Mutating a minibinder against a Bradyrhizobium DUF2272 protein

The target is a DUF2272 domain-containing protein from an unclassified Bradyrhizobium.

Target sequence: MAGPTLFKTQFVQLARQESEALSGRCRGDQELEIRIESYGRSIGITDIASFQQHYSAVFISWCMRTAGASEAEFPTALSHSKYAQFAVQNADAEQGAFQARRIEAYAPQLGDILHVNRNNGKVTFDRILAGSYFSESGIVIDIVPRKALIVMGNQEPCGNVGTEELALADSGLLIQRGRNPLIAVIEVLK

Starting binder sequence: MEVRIRIKIKGKMQKVVGKVKEGYLVITIGDEEKREMMIPLKEDEEPEEIIERMLEILDKLLKQ

Predicted complex (target, then binder):
């Protein structure tokens, strides 16, 4: 078990490729809009342009489906909170290909999903199952000393697919932040 | 605020329009024979909260 799985390799590669192609493209750009529509079609939705502020969960769902996760393994969702709830339920049952971990107890790995607050949310791990909440997620595409690099859709300020850096302690654990605190790492076991 | 989208519901693509009107989140489903859902807003509900409720409803429709 020295290297990443085929699934994680493909999952990371998809996210990296989309970020490289789209990080300089804002909502309204023809190429970005075509890609957002493609993400939507993969999970049964079209005309997603007016859904513009919320496509990032659709982006994660597209990456999962395209990398080879089935609907049963990872239910696609329009809200990041829905698949995060699934990942908590899997972790509680000690089964499934995607299991939610507390950031203070698990160092993120390539191909894991970082689940975080957005728009000044204050949701904690223990509140994930309490109901739906506004949030964001990104795919870990690189880990270096003191930093993890994630790809997320619908980035501020203009809605691109692009990267964000998160701080790691020397242990490899995520360092919590004040604004938009980190909620969970969704461990990809596939 | 207004969202227009087409989603697959029980194998058929349906037009869904979500908007805020007179203290309600109004969700209209269909092109010719429209169905309408009216969900009262909470007095202090933030736009992000309204959007999340809409997404939850759309998610349920998509899974039918």
């Amino acid at each position: 078990m020295a290297g990443p799985t085929l699934f994680k390799t493909q999952f990371v590669q998809l996210a990296r490729q989309e970020s490289e192609a789209l990080s300089g493209r804002c909502r309204g750009d023809q190429e970005l809009e075509i890609r957002i529509e493609s993400y939507g079609r993969s999970i049964g939705i079209t005309d997603i342009a007016s859904f513009q502020q919320h496509y990032s969960a659709v982006f994660i769902s597209w990456c999962m489906r395209t990398a080879g996760a089935s609907e049963a393994e990872f239910p696609t969702a329009l809200s990041h909170s829905k698949y995060a709830q699934f990942a908590v339920q899997n972790a509680d049952a000690e089964q499934g290909a995607f299991q939610a971990r507390r950031i203070e107890a698990y160092a993120p790995q390539l191909g894991d999903i970082l689940h975080v607050n957005r728009n000044n949310g204050k949701v904690t791990f223990d509140r994930i199952l309490a109901g739906s909440y506004f949030s964001e997620s990104g795919i870990v595409i690189d880990i270096v000393p003191r930093k993890a690099l994630i790809v997320m859709g619908n980035q501020e300020p203009c809605g691109n697919v692009g990267t964000e850096e998160l701080a790691l302690a020397d242990s490899g654990l995520l360092i919590q932040r004040g604004r938009n605190p980190l909620i969970a790492v969704i461990e990809v076991l596939k | 605020m207004e969202v227009r989208i087409r989603i697959k519901i029980k194998g058929k693509m349906q037009k869904v329009v979500g908007k805020v009107k007179e203290g309600y989140l109004v969700i209209t489903i269909g092109d010719e024979e429209k169905r309408e859902m009216m969900i009262p807003l909470k007095e202090d509900e933030e736009p992000e909260e309204i959007i999340e409720r809409m997404l939850e409803i759309l998610d349920k429709l998509l899974k039918q």

All structures and outcomes here are computed predictions, not experimental measurements.

The first candidate is E48→L/K63→H, both in the binder's helix. E48 hydrogen-bonds to target N119 and packs against it and F134, while K63 forms a salt bridge with target E71 and a hydrogen bond to the T76 backbone. My read is a large predicted loss in affinity. No reliable bound structure emerges. Leucine cannot hydrogen-bond through its side chain, and histidine is shorter than lysine and mostly uncharged, so either could be responsible.

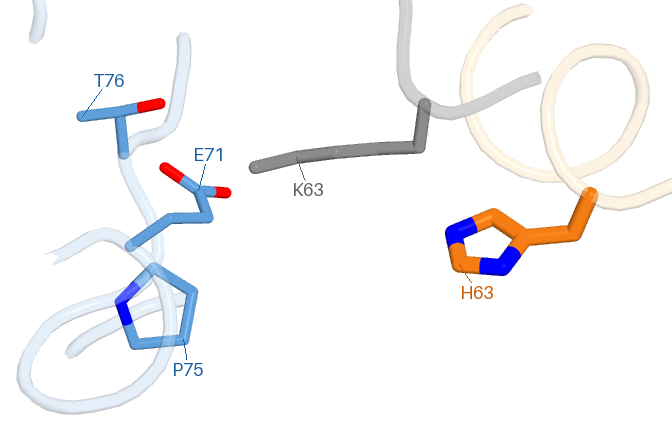
K63→H overlaid on the parent's pose near target E71, P75 and T76, with the old side chain gray, the new one orange and target residues blue. Each close-up shows one of several predicted models, with close polar atoms joined by dashes; only those that persist from model to model count as bonds in the text.

E48→R/L58→A changes the same glutamate along with helix residue L58, which rests against target L78. Set against the parent, this variant is predicted to bind far more weakly. Again its placement is uncertain. Reversing the charge at 48 and shrinking a hydrophobic contact at 58 are both plausible costs.

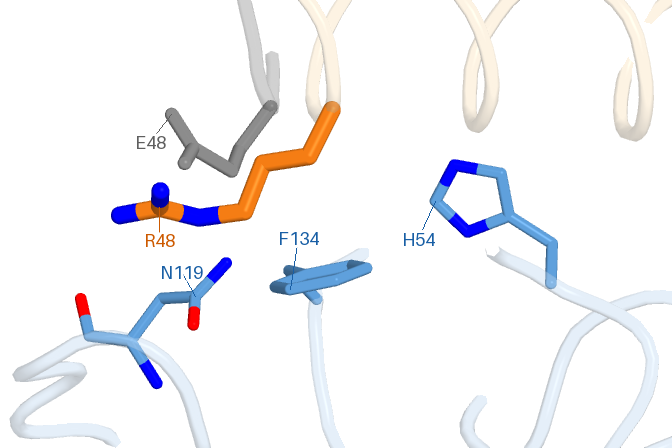
E48→R overlaid on the parent's pose near target H54, N119 and F134.

In I5→V/I51→W, the first-strand isoleucine touches target I45 and F51, and the helix isoleucine touches target H54. The pair is likely beneficial for predicted binding and becomes the parent. V5 keeps both contacts and adds target I48, while W51 lies against target F134, although binder I7 loses touch with target I45. A compact strand residue and a broad aromatic ring may fit this surface better, but their contributions cannot be separated.

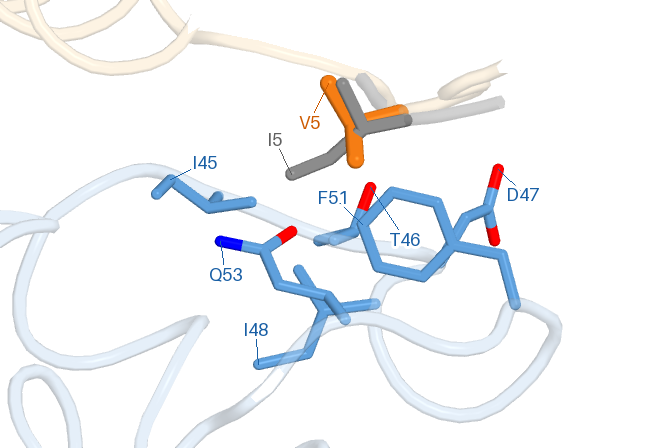
I5→V among target I45, T46, D47, I48, F51 and Q53.

V5→T alters only the valine that sits against target I45, I48 and F51. Predicted binding is greatly diminished. The model finds no dependable docking arrangement. Threonine has nearly valine's shape but replaces a methyl with a hydroxyl, so the likely problem is a polar group in a hydrophobic patch.

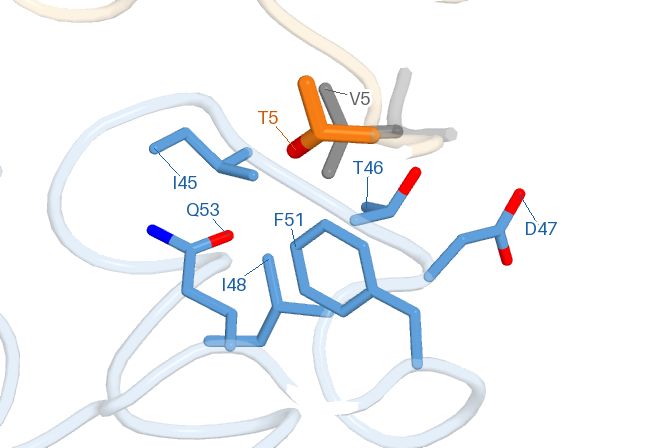
V5→T overlaid on the parent's pose beside target I45, I48 and F51.

Next is E43→K/L55→Y/E56→D. Loop residue E43 has no lasting target contact. In the helix, L55 touches target L78 and S79, and E56 pairs with target K82 and hydrogen-bonds to S132. Modelled binding is stronger than the parent's, and all three mutations carry forward. Y55 packs against target H54 and L78 and hydrogen-bonds to H54. D56 keeps the salt bridge, K43 makes no regular contact, and binder E48 gains packing on target N119. Tyrosine's combination of ring and hydroxyl is an appealing explanation, though it is not tested alone.

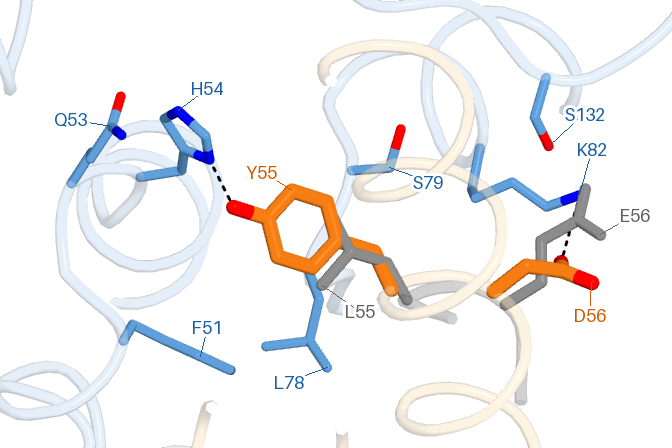
L55→Y/E56→D near target H54, L78, S79, K82 and S132.

Y55→N/D59→M replaces that tyrosine, with its H54 and L78 contacts, and a helix aspartate that only grazes target T76, A77 and L78. I expect a large drop in affinity. M59 packs against all three loop residues, but N55 retains only L78. Binder W51 gains target F51, while E48 loses its N119 packing and K63 its bond to T76. Asparagine is probably too small to replace the ring, and methionine may disturb its neighbors.

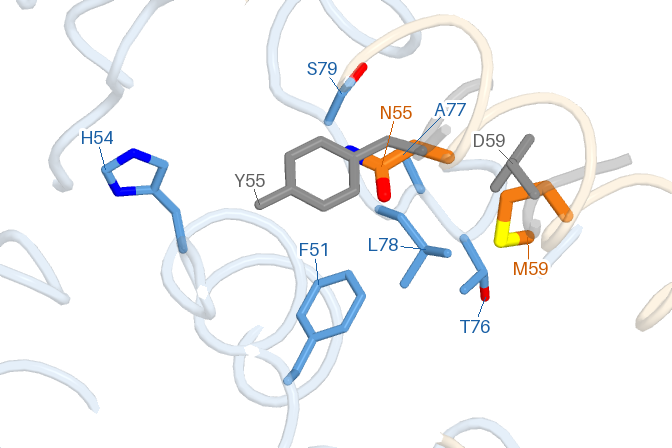
Y55→N/D59→M near target H54, T76, A77 and L78.

V3→I/V5→M/E52→R changes two strand valines that touch target F51, with V5 also touching I45. Helix residue E52 hydrogen-bonds to target S79 and lies against Y133 and F134. Compared with the parent, the variant is a much weaker binder in the model. It has no trustworthy pose. Larger strand residues may crowd the patch, and arginine cannot accept hydrogen bonds as glutamate does.

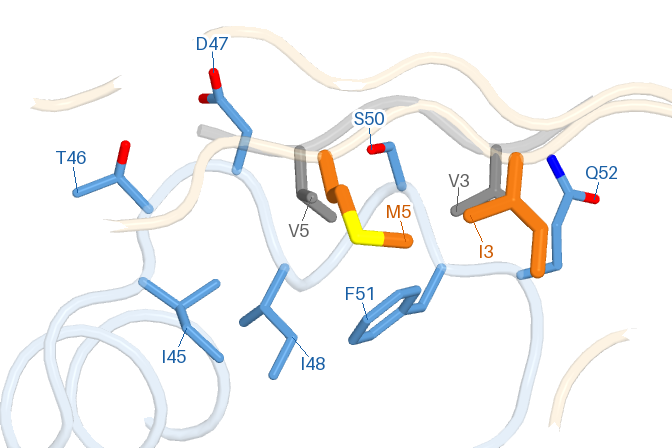
V5→M/V3→I overlaid on the parent's pose near target I45, I48 and F51.

L58→F/D59→M changes adjacent helix residues, the leucine against target L78 and the aspartate skimming T76 to L78. The pair is predicted to be strongly detrimental. F58 keeps L78, M59 packs along the loop and binder R6 gains target T46, but Y55 loses its hydrogen bond to target H54. As in the other M59 candidate, the E48–N119 packing and K63–T76 bond disappear. Extra bulk here may displace polar contacts along the helix.

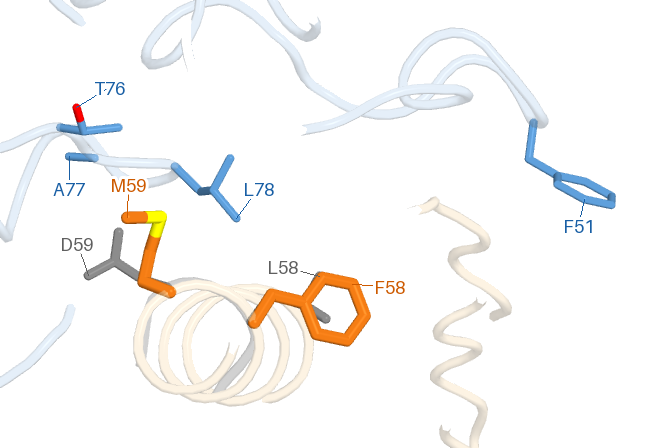
D59→M/L58→F near target F51, T76, A77 and L78.

E2→A/Y55→E/D59→W combines a strand position lacking steady target contact with the tyrosine on target H54 and L78 and the aspartate beside the target's T76 loop. Computed binding falls sharply. No convincing complex forms in the model. Putting a charge beside L78 and a large ring against the loop could each be costly.

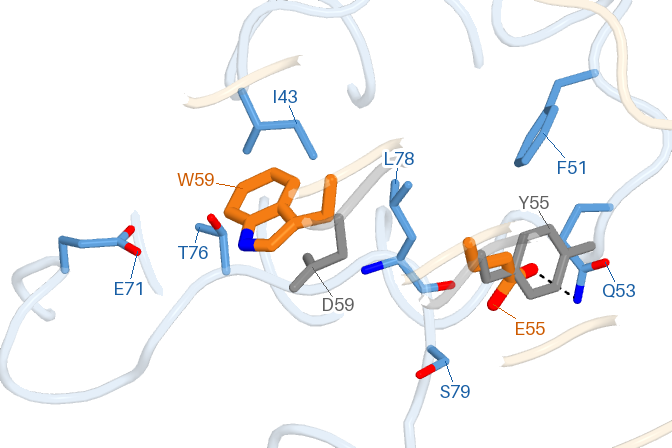
Y55→E/D59→W near target F51, T76, L78 and S79.

D56→A/L58→M replaces the helix residues that pair with target K82 and touch target L78. This variant's predicted binding exceeds the parent's, so it takes over. A56 gives up the salt bridge and only brushes target S132, while M58 keeps L78. Binder E52 adds a hydrogen bond to target S81 and packing on S132, and V5 trades target F51 for I48. Flexible methionine may let the helix settle better, enough to outweigh the missing charge pair.

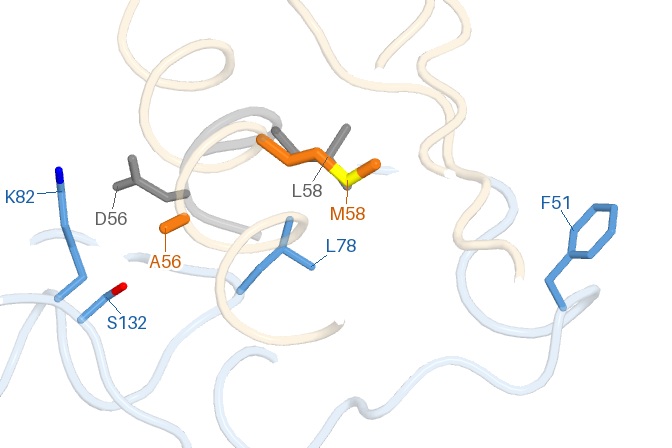
L58→M/D56→A near target F51, L78, K82 and S132.

In R4→E/K8→Q/Y55→F, strand residues R4 and K8 touch target F51 and G44 respectively, K8 through a backbone hydrogen bond as well. Y55 packs on target H54 and L78 and bonds to the H54 backbone. My read is a steep fall in predicted affinity. F55 keeps the packing without the bond, Q8 preserves the G44 contacts, and E4 makes a backbone bond to target S50. Binder V5 returns from I48 to F51, and the R6–D47 packing and E52–S81 bond vanish. The missing hydroxyl may matter, as may removing positive charge near the target's acidic D47.

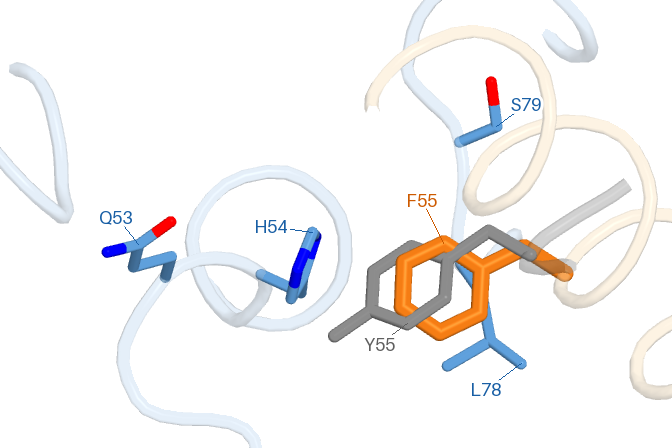
Y55→F near target Q53, H54, L78 and S79.

A56→D changes just the helix alanine lightly touching target S132. The variant is predicted to bind more strongly and becomes the parent. D56 restores the K82 salt bridge and packs on K82 and S132, while binder E52 gains a hydrogen bond to S132. Aspartate evidently suits this spot beside a lysine. The earlier gain from D56→A/L58→M therefore appears to come from methionine, despite the alanine.

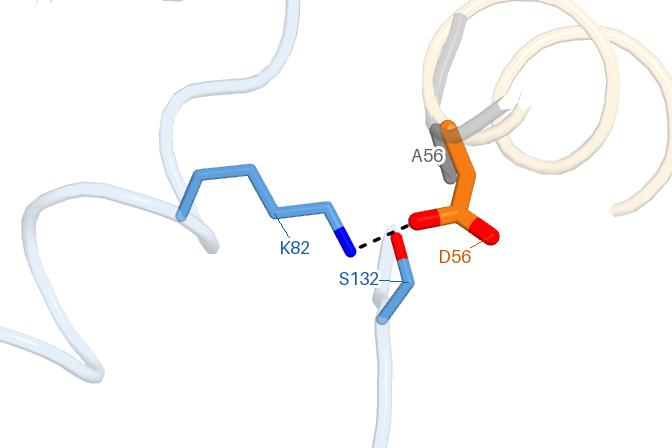
A56→D beside target K82 and S132.

K8→Y/E52→Y/D59→L involves three binder residues that make hydrogen bonds. K8 pairs with the target's G44 backbone. E52 now bonds to target S79, S81, S132 and the Y133 backbone, and D59 to the L78 and S79 backbone. These mutations are likely very harmful to modelled binding. The binder cannot be placed with confidence. Neither tyrosine nor leucine can reproduce a carboxylate's network, which probably matters more than the side chain at 8.

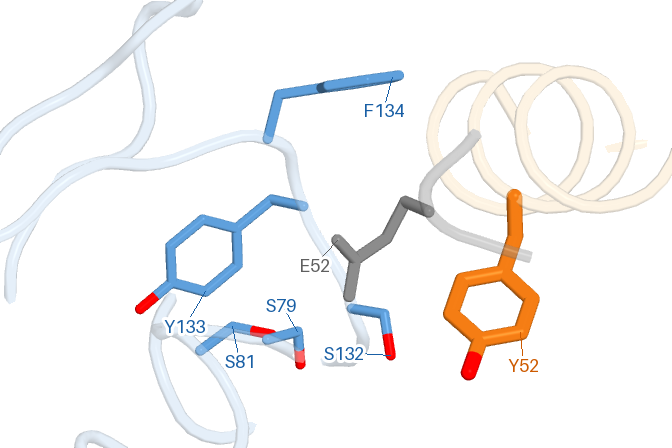
E52→Y among target S79, S81, S132, Y133 and F134.

I7→V/K8→Q alters two strand residues at target G44, which I7 only skims and K8 binds through its backbone. Predicted binding is much reduced. Locally little changes, and Q8 even adds packing on G44. Elsewhere, binder R6 loses packing on target D47, W51 loses F134, and E52 loses its S81 bond. The local contacts do not explain so large an effect.

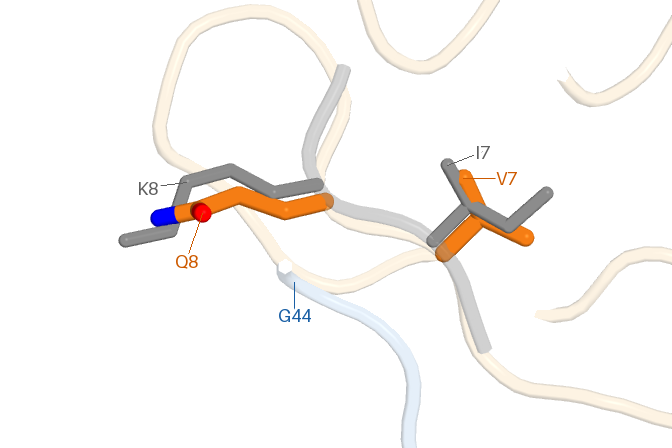
K8→Q/I7→V beside target G44.

R4→E/I7→V/M58→L changes three residues with only faint contacts: R4 with target D47, S50 and Q53, I7 with G44, and M58 with L78. Binding is computed to be far weaker than the parent's. E4 makes a backbone bond to S50, V7 still skims G44, and L58 packs on F51 and L78. Binder V3, V5 and Y55 also gain contacts, but the same R6, W51 and E52 contacts go as with I7→V/K8→Q. The shared I7→V may shift the fold, though the charge reversal and loss of methionine are also suspects.

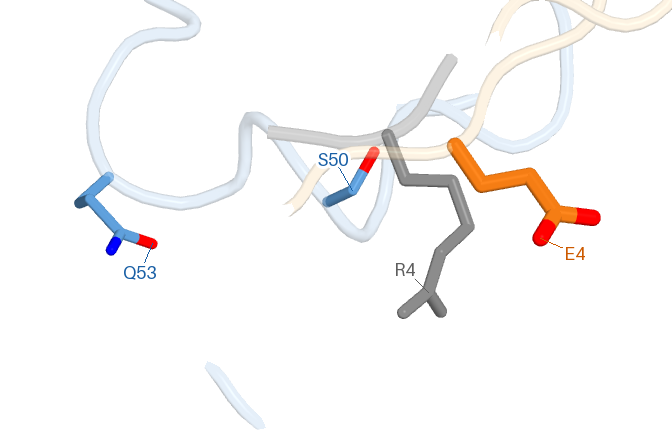
R4→E near target S50 and Q53.

The best design overall is the parent established by A56→D. It carries I5→V/E43→K/I51→W/L55→Y/E56→D/L58→M, has a confidently modelled interface and is predicted to bind far better than the start.

Final binder sequence: MEVRVRIKIKGKMQKVVGKVKEGYLVITIGDEEKREMMIPLKKDEEPEEIWERMYDIMDKLLKQ

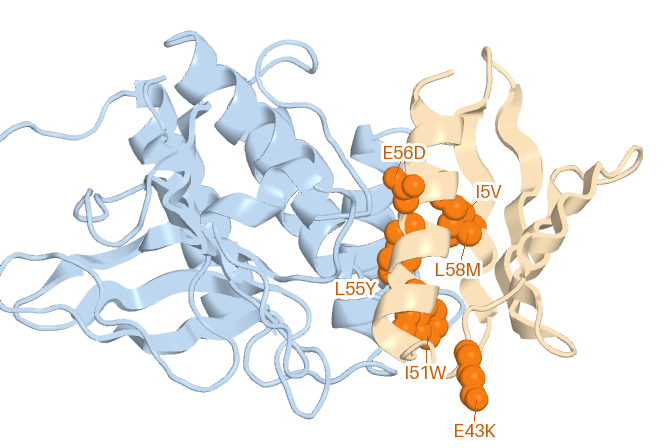
The final complex, with the target pale blue, the binder pale orange and side chains that differ from the start as orange spheres.

The predictions favor a binder that pairs a strand with the target's G44 and T46 backbone and lays a helix alongside. On the strand, they favor a small hydrophobic residue at 5 against target I45 and I48, and retain R6 opposite target D47. On the helix, they favor aromatic W51 and Y55 against target F134, H54 and L78, with tyrosine's hydroxyl available for bonding and methionine at 58. Acidic residues supply most of the polar contacts: E48 for target N119, E52 for the serines 79, 81 and 132, D56 for K82, and D59 for the loop backbone. Binder K63 pairs with target E71.

The clearest things to avoid, according to the predictions, are a polar residue at 5 and alanine in place of D56. Evidence from combined mutations also argues against replacing E48, E52 or Y55, putting hydrophobic bulk at 59, and changing R4, I7 or K8, even when the new side chains seem to add contacts.